Designing a minibinder against a Pseudomonas IS110 family transposase

Target, an IS110 family transposase from Pseudomonas: MISYFVGLDVSKATLDVGFLPESIPQFQVRNDSEGFAQLIACLNELEVERVLLEATGGYERAVFKALRLEGLNVVRVNPRRCRDYASAMGKIAKTDKIDAQMLARFARDFEDCRR

Starting binder: DRELLQEIFRRVLALWGMVVAVERSKGGDVEDELRQLREIRRRSEELFEVFQEYRRRRGDSSDDPLERVVYRLFEKLYELIERVIEMKRRELRQ

Predicted starting complex, target first:
């Protein structure tokens, strides 16, 4: 049984979805109820340990709520934590865009005191 | 190979997006929308046959998570297609 870590790169119009392990290809859906349905249909076939997304000024609120209602372990982090993680991983230039795959790695490495 | 499964995955998601786009179109020609939906259904059926051939050639019982995802997406896609077609047919009868 393989557990998955999921990163969501949220924008106004779209969600980019990344997975670790990468056995599920990265994909994009709309940031609306139909895109959430596509995402949830995918996630419900997997053992998902954590979904991590970057707080982006409110565009993430609907998908965050939708995933929580599905019972998924979803975590919201501020952009500074995401950038700090990217920098700590050493191979990412300071100017590199933080993408869905980076967020999936952060979901794997995320340490939460609330455990 | 698994590359084919990944391509099927991308295509079933794209077909789903096309159905949603027709569902959301406003004030358009409903007969043309129905023609579009029937074409999307035909393409979905063709893609499903490709997927079934992929599954047949594997010939093993391995539990590939992406294969389960793809199968589930097809199930949801077919449900959506039929629902939207029926909705548009009702609009045409009005």
């Amino acid at each position: 049984m393989i557990s998955y870590f999921v990163g969501l790169d949220v924008s106004k119009a779209t969600l980019d979805v990344g997975f670790l392990p990468e056995s599920i290809p990265q994909f994009q859906v709309r940031n609306d109820s139909e895109g959430f349905a596509q995402l949830i249909a995918c996630l419900n076939e997997l053992e998902v340990e954590r979904v991590l997304l970057e707080a982006t000024g409110g565009y993430e609120r609907a998908v965050f709520k939708a995933l929580r209602l599905e019972g998924l372990n979803v975590v919201r982090v501020n952009p500074r934590r995401c950038r700090d993680y990217a920098s700590a991983m050493g191979k990412i230039a300071k100017t590199d865009k933080i993408d869905a795959q980076m967020l999936a790695r952060f979901a794997r490495d995320f340490e939460d005191c609330r455990r | 190979d698994r590359e084919l499964l990944q391509e099927i995955f991308r295509r079933v998601l794209a077909l789903w997006g096309m159905v949603v786009a027709v569902e959301r179109s406003k004030g358009g020609d409903v007969e043309d929308e129905l023609r579009q939906l029937r074409e999307i259904r035909r393409r979905s059926e063709e893609l499903f046959e490709v997927f079934q051939e992929y599954r047949r050639r594997r010939g093993d019982s391995s539990d590939d998570p992406l294969e389960r995802v793809v199968y589930r997406l097809f199930e949801k896609l077919y449900e959506l297609i039929e629902r939207v077609i029926e909705m548009k047919r009702r609009e045409l009868r009005q």

All structures and outcomes here were computed rather than measured, so treat them as plausible but unverified predictions.

1. F9Y, P65F and R68H together were predicted to weaken the complex greatly relative to the starting binder, which remained the template. On binder helix 1, Tyr9 added a hydrogen bond to the target's Pro25 backbone, and on helix 3, Phe65 reached more hydrophobic surface. However, His68 lost the hydrogen bond Arg68 had made to the target's Glu45 backbone. That may have outweighed the gains, though no replacement was isolated.

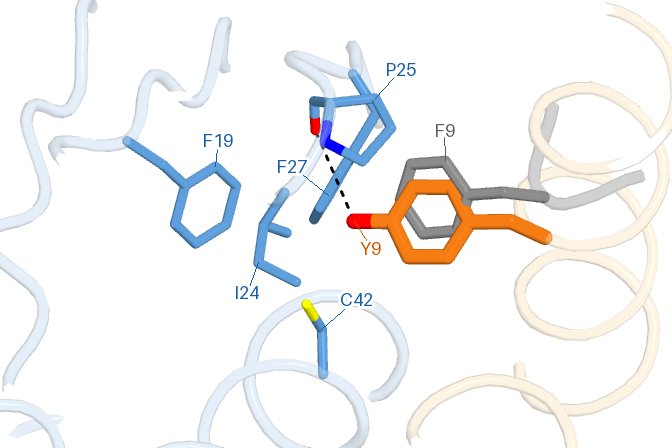
F9Y near target Ile24, Pro25, Phe27 and Cys42, with the old side chain gray, the new one orange and target residues blue. Each close-up shows one of several predicted models, with close polar atoms joined by dashes; the discussion ignores those that don't recur across predictions.

2. F9L, V20L and L73F versus the template: a large predicted advantage to the template. Phe9 had rested on the target's Pro25 and Phe27, whereas Leu9 only grazed Pro25. Leu20 traded the target's Glu34 for Arg30, and Phe73 reached its Phe27, Gln38 and Cys42. The new ring apparently could not compensate for the one removed, although any of the three could have contributed.

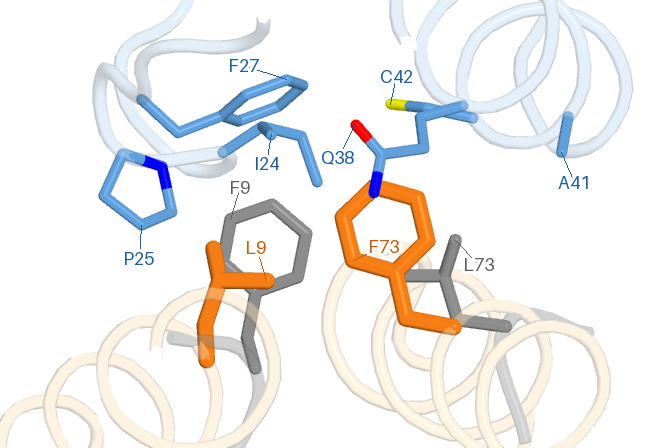
L73F and F9L near target Pro25, Phe27, Gln38 and Cys42.

3. Predicted binding by the R10Y, A14S and Q52L variant surpassed that of the template. Arg10, on helix 1, had made no stable target contact. Tyr10 lay against the target's Pro25 and Phe27 and hydrogen-bonded to its Gln26 backbone, using both ring and hydroxyl. Positions 14 and 52 made no lasting contact before or after, so Tyr10 was the likeliest, though unproven, contributor. This variant became the template, carrying all three forward.

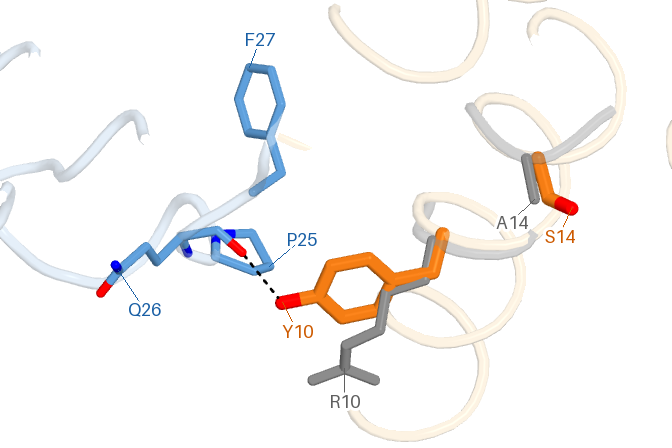
R10Y and A14S with target Pro25, Gln26 and Phe27.

4. The V69N variant, modelled with the target, appeared to be a much weaker binder. Val69, on helix 3, had sat against the target's Cys42 and Leu46. With asparagine there, the binder could not be placed reliably, so no new contacts could be read. Presumably a polar amide was a poor match for this hydrophobic patch, where it would shed water with little in return.

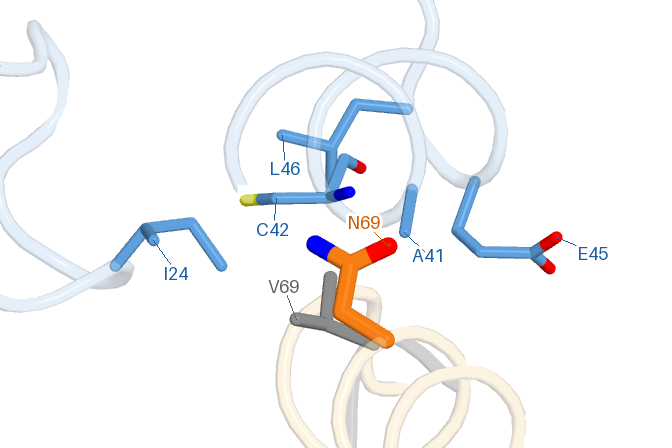
V69N, laid onto the earlier design's pose, near target Ile24, Cys42, Glu45 and Leu46.

5. With F9Y, V20A and R68E applied, the association was expected to weaken sharply. Tyr9 again hydrogen-bonded to the target's Pro25 backbone, and Ala20 kept contact with its Glu34. Glu68 gave up arginine's backbone hydrogen bond and put a negative charge beside the target's Glu45, making repulsion a plausible cause. Since both Tyr9 variants also removed Arg68, their effects could not be separated.

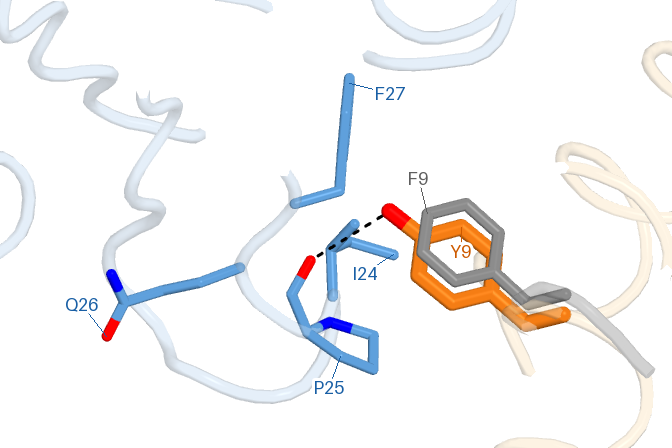
F9Y beside target Ile24, Pro25, Gln26 and Phe27.

6. Within the binder, R2K, L13I and K76L greatly decreased predicted affinity. Lys2 lost Arg2's hydrogen bond to the target's Ser23 backbone. Leu13, on helix 1, had bridged the target's Phe27 and Gln38, but Ile13 reached only Phe27, perhaps because it branches closer to the backbone. Leu76, like Lys76, only brushed the target's Ala41, leaving the first two replacements as the more visible suspects.

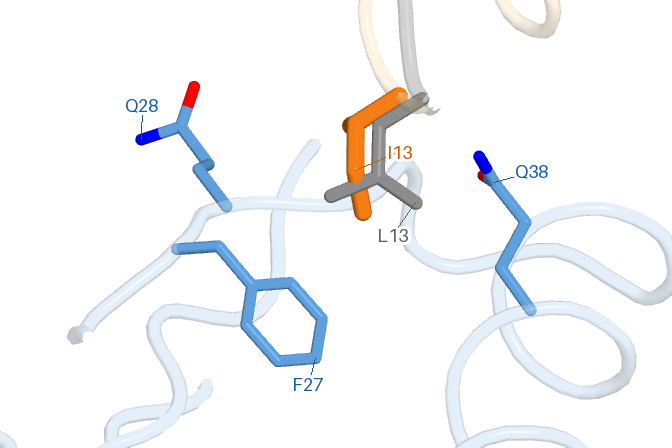
L13I with target Phe27, Gln28 and Gln38.

7. L73A alone was expected to weaken the complex substantially. Leu73, on helix 3, had only skimmed the target's Gln38 and Ala41, and Ala73 had no persistent contact. The binder's Leu13 also lost its contact with Gln38. I would infer that Leu73 helped support neighbouring interface side chains, a role its own light contacts understated.

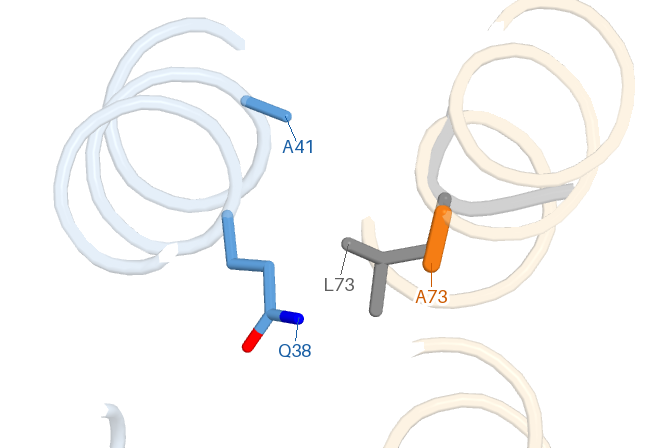
L73A near target Gln38 and Ala41.

8. R2W, L13V and R72K against the template: predicted binding strongly favored the template. Trp2 lay against the target's Ser23 without the former hydrogen bond. The shorter Val13 lost the target's Phe27 and only grazed Gln28 and Gln38. Lys72 still touched its Ala41 and Glu45 but lacked the salt bridge. With each position giving something up, this variant alone could not apportion the loss.

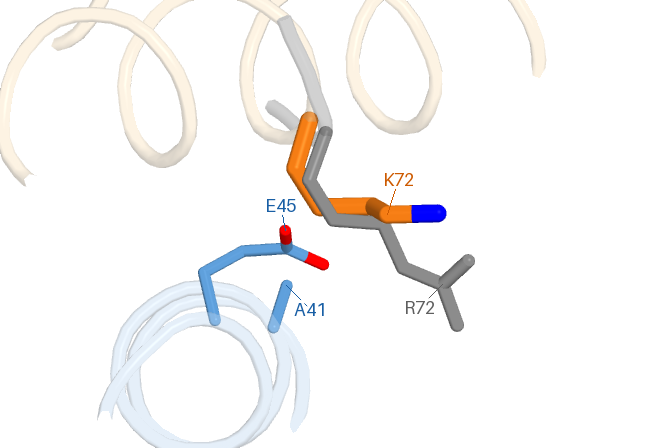
R72K beside target Ala41 and Glu45.

9. Predicted binding by the R72N variant resembled that of the template, which was retained. Asn72, on helix 3, lost the salt bridge to the target's Glu45 but still packed against it and hydrogen-bonded to the Ala41 backbone. The binder's Leu73 also gained contact with the target's Cys42. The salt bridge thus seemed dispensable, at least with these contacts in its place.

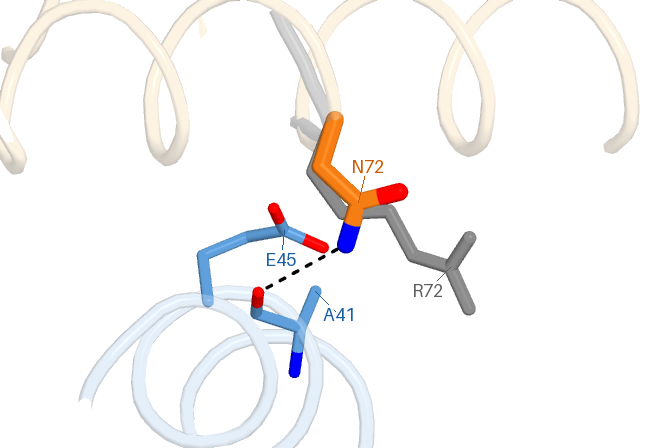
R72N beside target Ala41 and Glu45.

10. The L13K variant looked like a far weaker binder in the modelled complex. Lys13 kept contact with the target's Phe27 and formed hydrogen bonds to its Gln38 and the Gln28 backbone. Those probably failed to repay the cost of partly burying a charge where leucine had fitted. With the isoleucine and valine variants, this suggested that both shape and hydrophobicity mattered here.

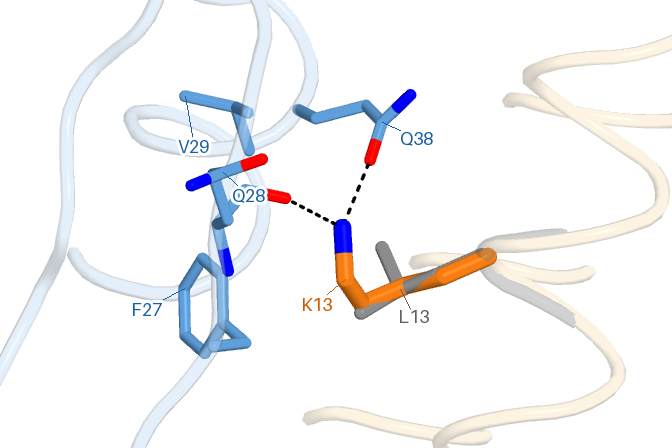
L13K with target Phe27, Gln28, Val29 and Gln38.

11. Once E23Q, L66P and R72E were applied, the predicted interaction weakened markedly. Gln23 removed a negative charge near the target's Glu34, but Glu72 introduced one beside its Glu45, in place of the salt bridge. Leu66 had covered the target's Ile24 and Pro25, while Pro66 shifted to Ser23 and Ile24. Proline may also have disturbed helix 3, so both charge and shape were plausible causes.

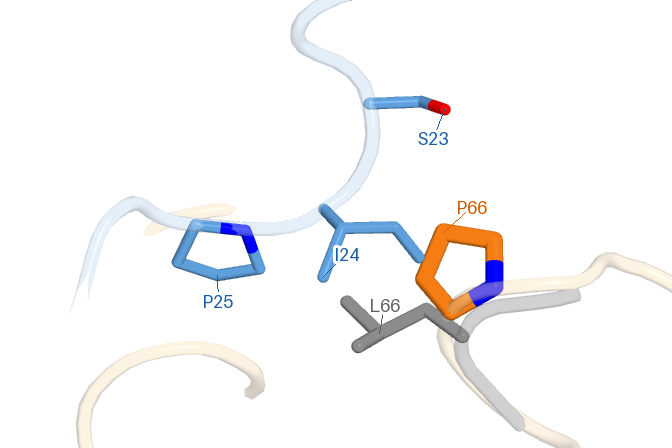
L66P near target Ser23, Ile24 and Pro25.

12. R2L, E23Y and R72K left the binder's predicted affinity about the same, and were not carried forward. Leu2 lost the hydrogen bond to the target's Ser23, Tyr23 removed the like charge near its Glu34 without making contact, and Lys72 touched Glu45 without a salt bridge. Unless losses and gains cancelled, Arg2 and Arg72 were replaceable, pointing toward position 13 in variants 6 and 8.

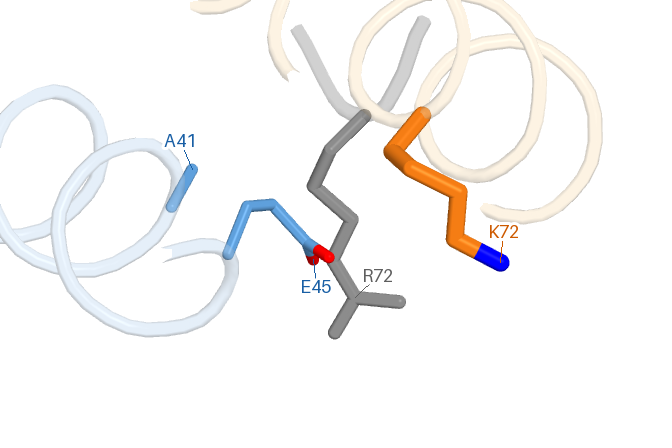
R72K with target Ala41 and Glu45.

13. D60G was expected to strengthen the complex. Position 60 lay in the binder loop before helix 3, and neither aspartate nor glycine made a stable target contact, so its contacts did not explain the gain. Glycine permits backbone angles that other residues disfavor and may have helped the helices settle, but that is conjecture. This variant became the template.

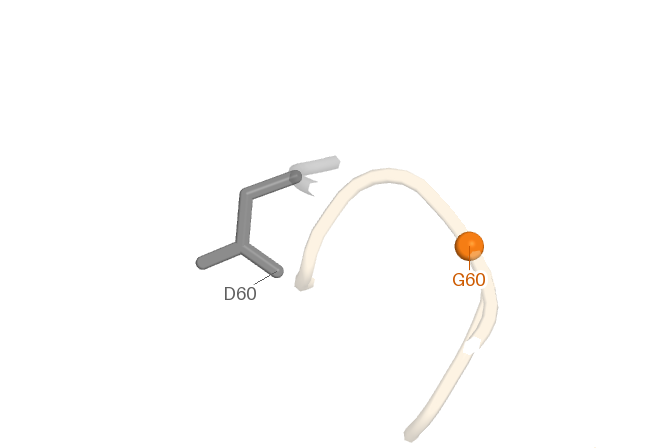
D60G, with the old binder laid onto the new pose and no target residue close enough to draw.

14. F9R versus the template: a wide predicted margin for the template. Phe9 had by now been nestled among the target's Ile24, Pro25, Phe27 and Cys42. Arg9 kept only the Phe27 packing and hydrogen-bonded to the Pro25 and Gln26 backbones, while the binder's Tyr10 lost its hold on those same two residues. The charged side chain apparently both underfilled a hydrophobic site and displaced its neighbour.

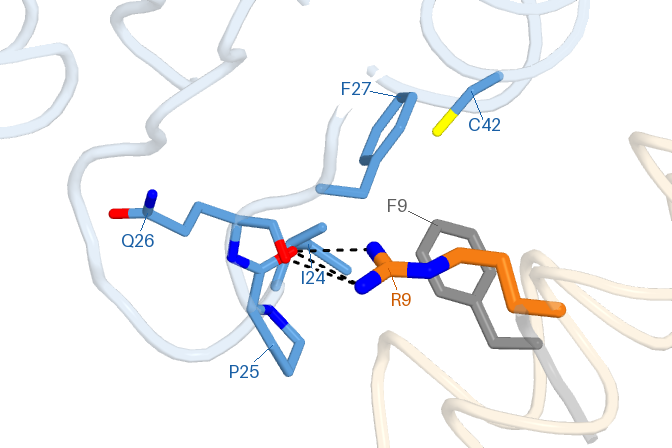
F9R among target Ile24, Pro25, Gln26, Phe27 and Cys42.

15. Computed binding by the P65E variant was comparable to that of the template, which stayed in place. Pro65, near the start of helix 3, had rested on the target's Ser23. Glu65 only grazed its Ile2, Tyr4, Ser23 and Leu46, and the binder's Val69 lost contact with Leu46. This position probably lay at the rim, where a charge could remain solvated.

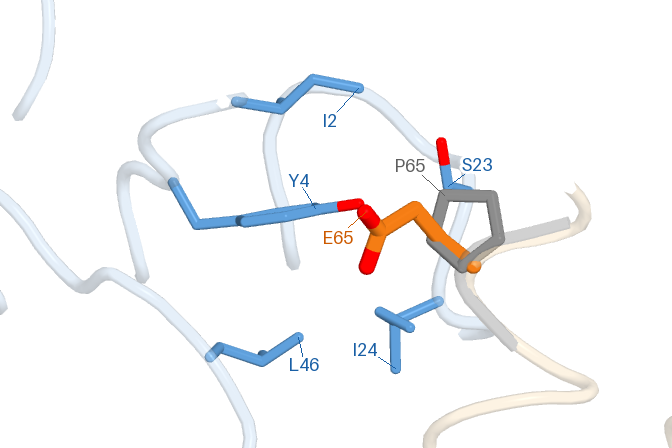
P65E near target Ile2, Tyr4, Ser23 and Leu46.

16. Modelled with the target, the M18R, L66A and K76L variant seemed a much weaker binder. Arg18 lost methionine's faint contact with the target's Glu34. Ala66 only brushed its Ser23 and Ile24, whereas Leu66 had covered Ile24 and Pro25. Leu76 lost the salt bridge that Lys76 made to the target's Glu45 in this template. Lost packing and lost charge pairing could both have contributed.

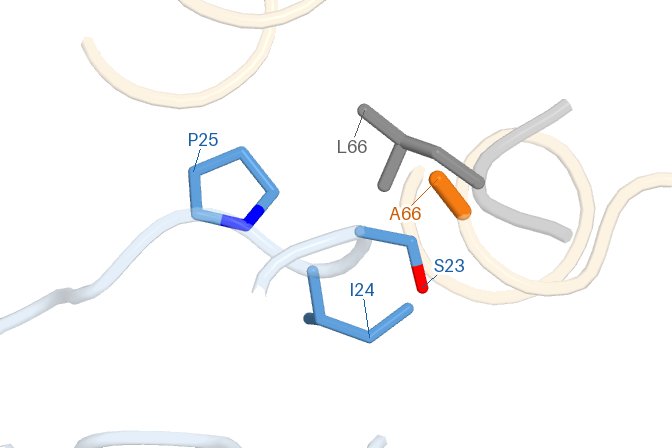
L66A near target Ser23, Ile24 and Pro25.

The best design overall was variant 13, carrying R10Y, A14S, Q52L and D60G. It had a confidently modelled interface and was predicted to bind far better than the starting binder.

Final binder: DRELLQEIFYRVLSLWGMVVAVERSKGGDVEDELRQLREIRRRSEELFEVFLEYRRRRGGSSDDPLERVVYRLFEKLYELIERVIEMKRRELRQ

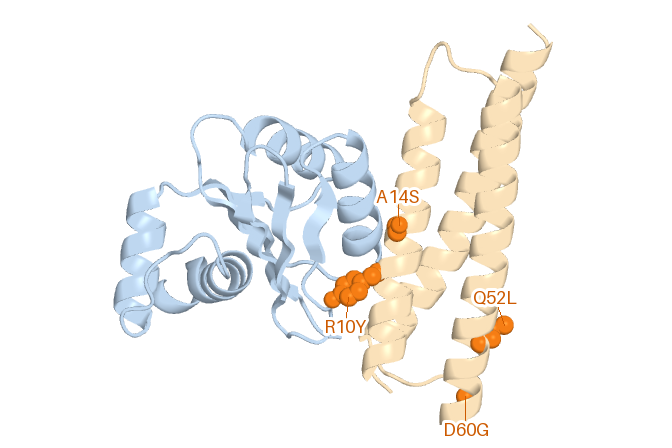
The whole final complex, with the target pale blue, the binder pale orange and side chains that differ from the start as orange spheres.

For this target, the predictions favored a hydrophobic face built from binder helices 1 and 3. That meant Phe9 among the target's Ile24, Pro25, Phe27 and Cys42, Leu13 spanning its Phe27 and Gln38, Val69 by its Leu46, and Leu73 by its Ala41. Each was backed by a single replacement that fared much worse. Tyr10, pairing ring contact with a backbone hydrogen bond, and Leu66, covering the target's Ile24 and Pro25, also looked valuable, though neither was tested alone.

Around the target's Glu45, the predictions leaned toward basic or neutral polar partners: the binder's Arg68 and Lys76, with arginine, asparagine or apparently lysine at 72. Binder positions 2 and 65 seemed more forgiving, and glycine was favored at loop position 60. What the predictions disfavored was acidic side chains facing Glu45, shrinking the hydrophobic residues, and putting polar or charged groups at 9, 13 or 69, even where they gained hydrogen bonds.